# Editing a minibinder against an anti-sigma factor antagonist

The target is an anti-sigma factor antagonist from Flavobacteriia: MSFKFEITNNASALIFSIGGKINSSEDTEGLLTQLERELKNQKKQFLFEVSNLEYITSTGLNFFIRSLTRIRNAGGELVVCNMHGTVEKLFKISKLNEIFIICPTVEEGLIKINAQQA

The starting binder is an 86-residue, three-helix design: MSKVEKIYKKMAKYQKKIKKAIKKLKKAWENGSSPFEIEKVEGKLMKYANKFVELLYKLAELDDENKENADFRHAILKIVANFFEQ

Co-folded model of the target and the binder:
Amino acid sequence: MSFKFEITNNASALIFSIGGKINSSEDTEGLLTQLERELKNQKKQFLFEVSNLEYITSTGLNFFIRSLTRIRNAGGELVVCNMHGTVEKLFKISKLNEIFIICPTVEEGLIKINAQQA
Amino acid sequence: MSKVEKIYKKMAKYQKKIKKAIKKLKKAWENGSSPFEIEKVEGKLMKYANKFVELLYKLAELDDENKENADFRHAILKIVANFFEQ
């Protein structure tokens, strides 16, 4: 399955649905560019929906880290939802799960991201 | 020490480096550090994460010498189980 992403605007957050395989920085470059545009448009609440993300490389991990720092540097927040399988286990064993807000569902993620504003 | 055990110990080393970099990054955000300082810590975190994943792939290659374990997903789950048991 090749890399794909889609963006949905929810009243509470901008949702990036990310799926397939992240194999190179070129796969993620368009996504990072769009993220920068949304930050310039004063969007600060981001949710990565990753139910269709089956495989991640070091490039994919770097994309997640860069996204988080870009969002946090702009005063925003990032929540990751529906992480599962080997991707979830990789985040746990590397301890990268300790810097990300990870929720089992989009609904819980939206609740969590609204609580961060309070 | 076996080749596998040496790789596990290196992975544990980089796991610790990842945790330290995460703590430093969180502190930098709390202190309002410049984007430049935050990017330096981010760079270290990405470097350590890359090394951790490289070592994980190396273990997967060693496991795949028995052709019945060619699936990267299977190899990563096996490594995770062993790692948590230590």

The site is mostly helical. One stretch of the target presents Asn62, Ile65, Arg66, Thr69 and Asn73, largely to the binder's second helix. Another mixes hydrophobic Ile93, Leu96 and Ile99 with charged Lys89, Lys95 and Glu98, and meets all three helices.

All structures and binding changes here are computed, and none has been checked by measurement. Each variant is compared with the parent, the best design so far, and its edits are kept only if it becomes the new parent.

## Gln15Tyr/Lys19Asn

On the first helix, Gln15 and Lys19 rest against target Lys95, and Gln15 hydrogen-bonds to the backbone of target Ile93. The predicted outcome is a wash.

Both replacements still touch target Lys95. The hydrogen bond goes, but a new salt bridge from binder Lys26 to target Glu98 may compensate.

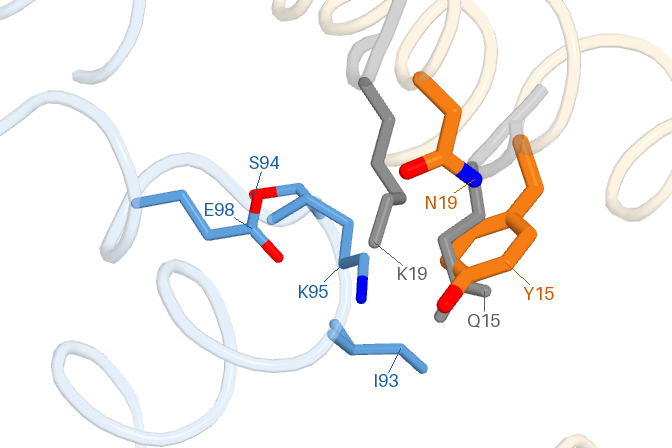
Gln15Tyr/Lys19Asn beside target Ile93, Lys95 and Glu98, with old side chains gray, new ones orange and target residues blue. The close-ups each come from a single predicted structure, whose polar contacts are dashed; the description keeps to bonds found in a majority of the models.

## Trp29Ile/Met46Leu

Trp29 lies against target Leu68, Thr69, Arg72 and Ile99 and hydrogen-bonds to target Asn73. On the second helix, Met46 covers target Asn62, Ile65 and Arg66. This variant is predicted to bind far more weakly than the parent.

Ile29 reaches only target Arg72, and Leu46 loses target Arg66. Losing the broad indole ring probably matters most, though neither edit is tested alone.

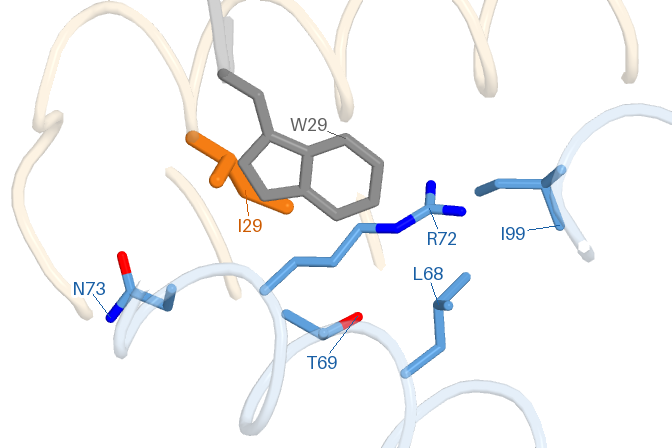
Trp29Ile with target Leu68, Thr69, Arg72, Asn73 and Ile99.

## Lys19Arg/Phe52Ile

Lys19 touches target Lys95, while Phe52, on the second helix, meets target Ile93 and Ser94. With these edits, the target is engaged better in the model, and the variant becomes the parent.

Arg19 forms a salt bridge with target Glu98, which may outweigh its closeness to the positive target Lys95. The smaller Ile52 keeps only target Ser94. Either edit could be responsible.

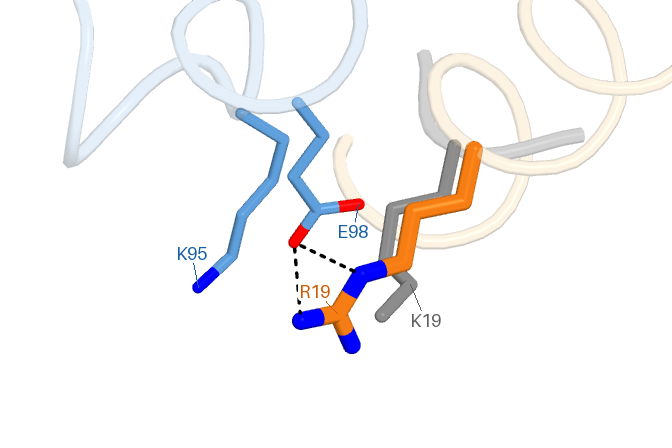
Lys19Arg with target Lys95 and Glu98.

## Arg19Gln/Leu77Glu/Phe84Leu

Arg19 pairs with target Glu98, while Leu77 and Phe84, on the third helix, graze target Thr86 and Lys92 respectively. If the binder takes on these edits, engagement is expected to be preserved.

Gln19 hydrogen-bonds to target Glu98, plausibly standing in for the salt bridge. Glu77 and Leu84 stay at the margin.

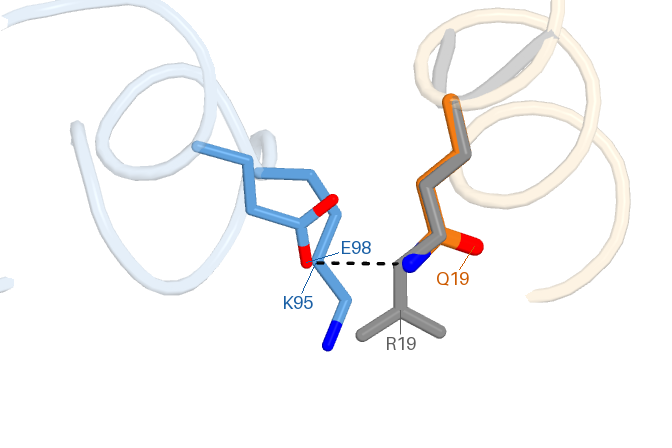
Arg19Gln with target Lys95 and Glu98.

## Met46Gln/Phe83Leu

Met46 covers target Asn62, Ile65 and Arg66, and Phe83 brushes target Ile93. Calculations indicate that the pair is neutral toward complex formation.

Gln46 gives up target Arg66, which forms a salt bridge with binder Glu42, and gains a hydrogen bond to the backbone of target Asn62. This may be an even trade. Leu83 remains peripheral.

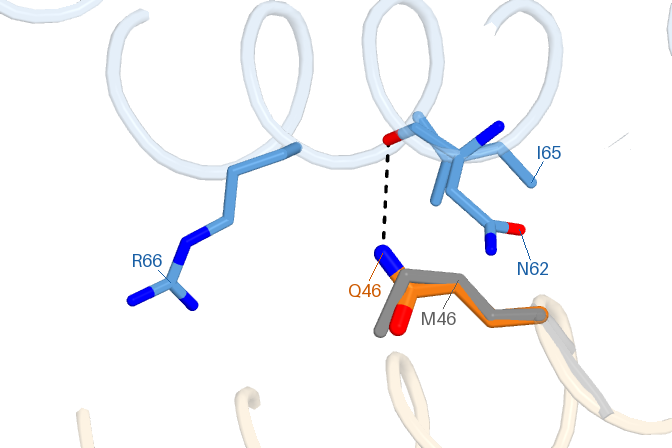
Met46Gln with target Asn62, Ile65 and Arg66.

## Trp29Tyr/Met46Ser

Trp29 spans the target patch around Leu68 and Arg72, and Met46 sits over target Ile65. Modelled engagement wanes sharply.

The variant cannot be placed reliably on the target, so there are no contacts to interpret. Shrinking both side chains may remove too much packing surface.

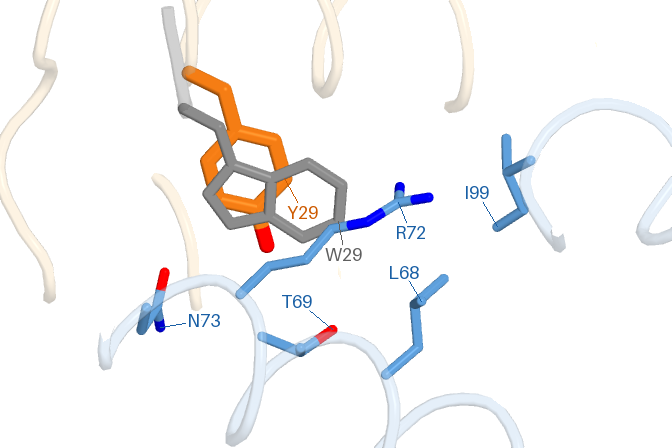
Trp29Tyr with target Leu68, Thr69, Arg72, Asn73 and Ile99.

## Met46Gln/Glu54Asp

Met46 lies against target Asn62, Ile65 and Arg66, whereas Glu54 has no lasting target contact. The predicted outcome is a large loss.

Gln46 makes the same contacts as before, and binder Lys26 leaves target Ile99, which hardly explains the drop. Since Gln46 was tolerated alongside Leu83, suspicion falls on Asp54: aspartate favors helices less than glutamate does.

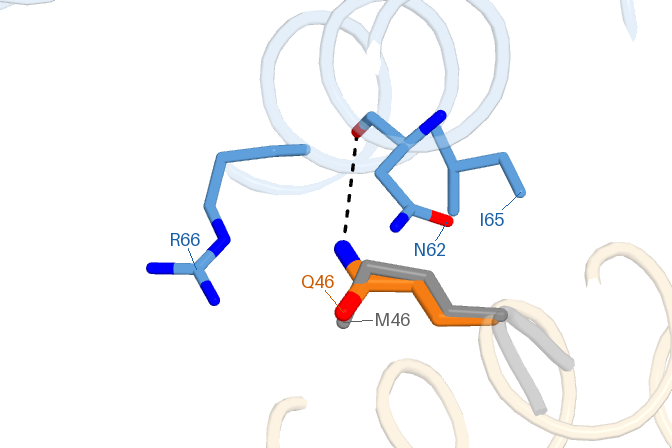
Met46Gln beside target Asn62, Ile65 and Arg66.

## Ala81Leu/Phe84Trp

On the third helix, Ala81 makes no consistent contact and Phe84 skims target Lys92. The variant is predicted to bind about as well as the parent.

Leu81 only just reaches target Lys89, as Trp84 does target Ile93. The added bulk apparently finds little to bury itself against.

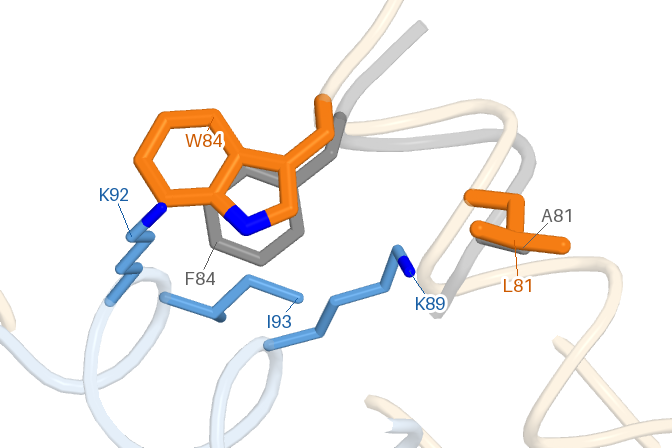
Ala81Leu/Phe84Trp with target Lys89, Lys92 and Ile93.

## Ala81Leu/Phe84Leu

The same two residues, one clear of the target and one skimming its Lys92, both become leucine. In the model, the target is engaged about as well as by the parent.

Leu81 now settles against target Lys89, and Leu84 grazes target Ile93. That extra edge contact seems worth little.

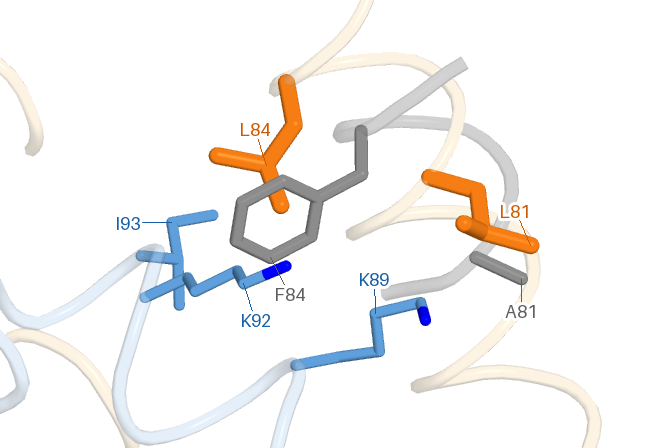
Ala81Leu/Phe84Leu with target Lys89, Lys92 and Ile93.

## Lys26Leu/Leu56Tyr/Arg73Ser

Lys26 hydrogen-bonds to the backbone of target Glu98 and touches target Ile99. Leu56 meets target Ile93, and Arg73 meets target Tyr55. With these edits, engagement is expected to hold steady.

Tyr56 spreads across target Thr86, Lys89, Leu90 and Ile93, but Leu26 loses the hydrogen bond and Ser73 loses contact. Gains and losses may cancel.

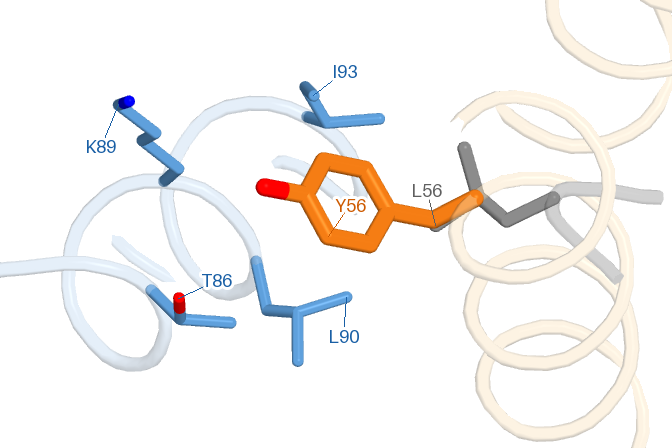
Leu56Tyr with target Thr86, Lys89, Leu90 and Ile93.

## Glu42Met/Leu45Met/Ile52Val

Along the second helix, Glu42 touches target Arg66 and hydrogen-bonds to target Thr69. Leu45 fits against target Ile65 and Leu96, and Ile52 against target Ser94. Calculations indicate that these edits strongly disfavor complex formation.

The binder shifts. Met42 touches target Ile65, Leu68 and Thr69 without the hydrogen bond, Met45 trades target Ile65 for Ile99, and Val52 moves to target Ile93. Removing a polar anchor while reshaping nearby packing may unseat the helix.

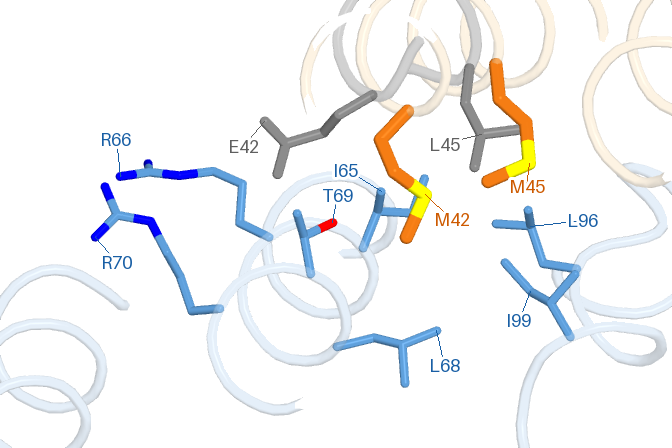
Glu42Met/Leu45Met with target Ile65, Arg66, Thr69, Leu96 and Ile99.

## Asp63Ala/Phe84Met/Gln86Asn

Asp63 on the second helix and the terminal Gln86 have no stable contacts, and Phe84 skims target Lys92. Predicted engagement intensifies, making this variant the parent.

Met84 nestles against target Lys89, Lys92 and Ile93, and its backbone hydrogen-bonds to target Lys95, which Asn86 brushes. Flexible methionine may fit where phenylalanine, tryptophan and leucine only graze. Ala63 makes no contact, but the credit belongs to the set.

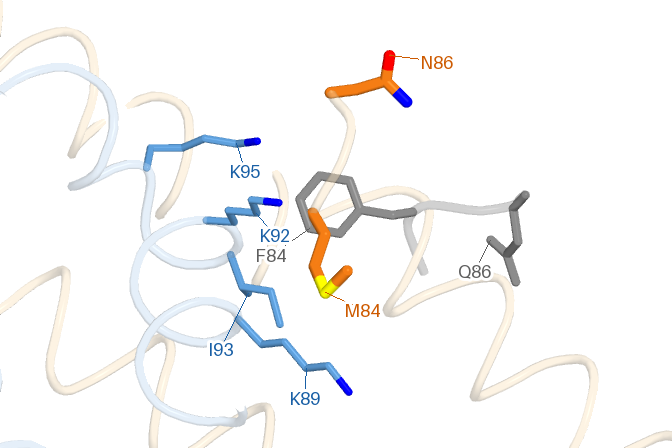
Phe84Met/Gln86Asn with target Lys89, Lys92, Ile93 and Lys95, the old binder overlaid on the new pose.

## Trp29Leu/Ile38Gln/Asn50Gln

Trp29 covers its patch around target Leu68, Ile38 touches target Asn73, and Asn50 touches target Ser58. The computed outcome is a large loss.

Gln38 hydrogen-bonds to target Asn73 and Gln50 keeps target Ser58, but Leu29 retains only target Arg72. As with isoleucine, an aliphatic side chain seems unable to replace the indole.

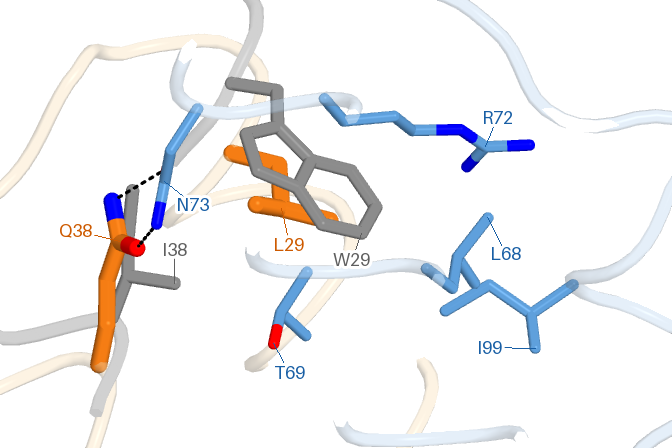
Trp29Leu/Ile38Gln with target Leu68, Thr69, Arg72, Asn73 and Ile99.

## Met46Ala/Met84Asn

Met46 covers target Asn62, Ile65 and Arg66, and Met84 covers target Lys89, Lys92 and Ile93. This variant is predicted to be a weaker binder than the parent.

Ala46 scarcely reaches the target, Asn84 disengages, and binder Phe83 loses a backbone hydrogen bond to target Lys95. Both replacements are probably too short to maintain the packing.

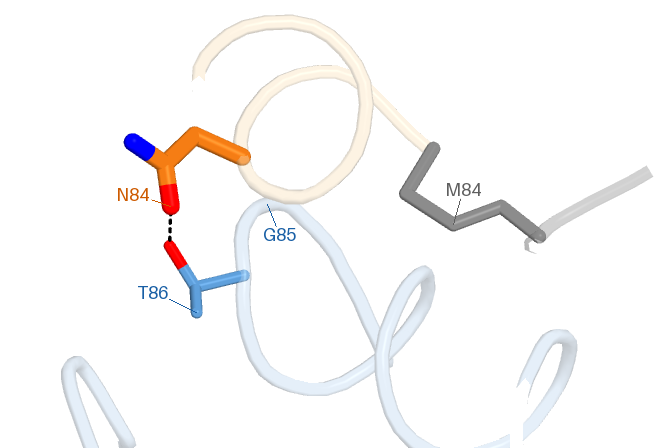
Met84Asn with target Gly85 and Thr86, the old binder overlaid on the new pose.

## Gln15Leu/Glu42Asn/Met84Glu

Gln15 hydrogen-bonds to the backbone of target Ile93. Glu42 meets target Arg66 and Thr69 and, in this parent, pairs with target Arg70. Met84 rests on target Lys89, Lys92 and Ile93. With these edits, the target is engaged far worse in the model.

Leu15 touches target Ser94 without a hydrogen bond, Asn42 keeps only target Thr69, and Glu84 loses target Lys89. The losses, including the salt bridge, probably add up.

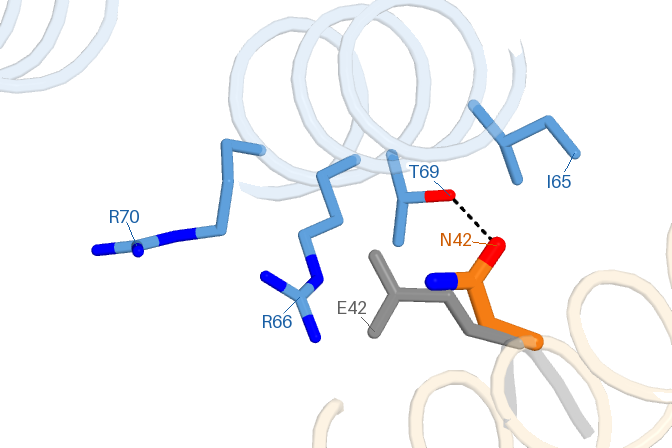
Glu42Asn with target Ile65, Arg66, Thr69 and Arg70.

## Met46Gln/Phe83Leu

Met46 still covers target Asn62, Ile65 and Arg66, and Phe83 makes a backbone hydrogen bond to target Lys95. If the binder takes on this pair, engagement is expected to be enhanced, so the variant becomes the parent.

Gln46 again bonds to the backbone of target Asn62. Target Arg66 now pairs with binder Glu39 and Glu42, the latter leaving target Arg70. Leu83 keeps the backbone bond and sits against target Ile93. The same pair was neutral earlier, so the intervening edits may have positioned the binder's tail to make use of leucine.

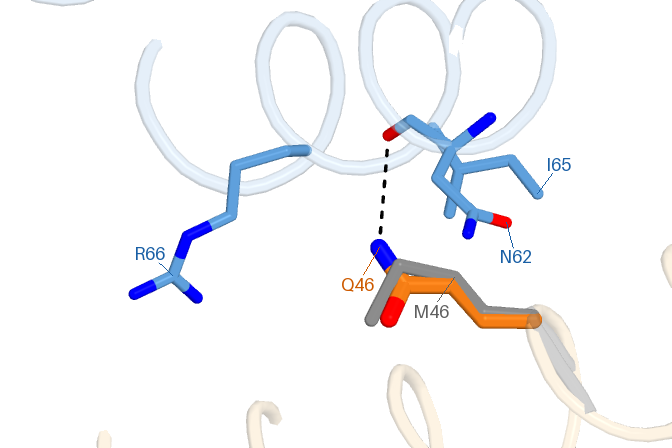
Met46Gln with target Asn62, Ile65 and Arg66.

## The resulting design

The best design overall is: MSKVEKIYKKMAKYQKKIRKAIKKLKKAWENGSSPFEIEKVEGKLQKYANKIVELLYKLAELADENKENADFRHAILKIVANLMEN

It carries Lys19Arg/Met46Gln/Phe52Ile/Asp63Ala/Phe83Leu/Phe84Met/Gln86Asn and is predicted to bind far better than the start, with a confidently modelled interface.

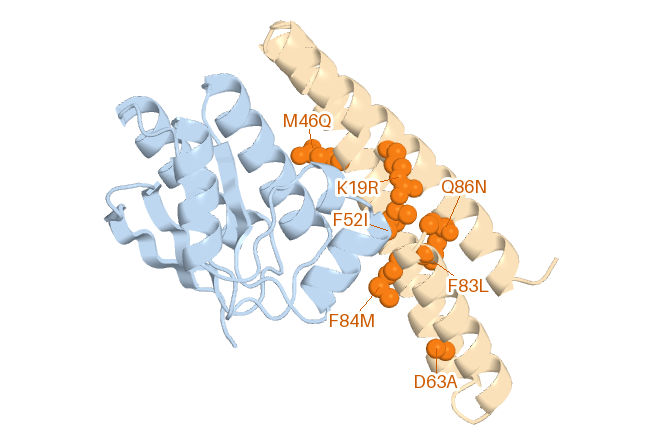
The final complex, with the target pale blue, the binder pale orange and side chains that differ from the start as orange spheres.

## What this target wants

The predictions favor tryptophan at binder position 29, bridging both target stretches, and glutamate at 42, facing target Arg66 and Thr69, with Leu45 alongside. Every variant that replaces one of these fares far worse, though always with other edits present.

Binder position 46 suits a long side chain, methionine or glutamine, over target Asn62 and Ile65. Position 19 suits arginine or glutamine reaching target Glu98. At the tail, the models favor Leu83 and Met84 against target Ile93, with their backbones bonded to target Lys95.

The predictions argue against shrinking binder positions 29 or 46, putting polar residues in place of Met84, and possibly aspartate at 54. Bulk that merely grazes the target brings no predicted benefit, but a neutral edit can be worth retrying once its surroundings change.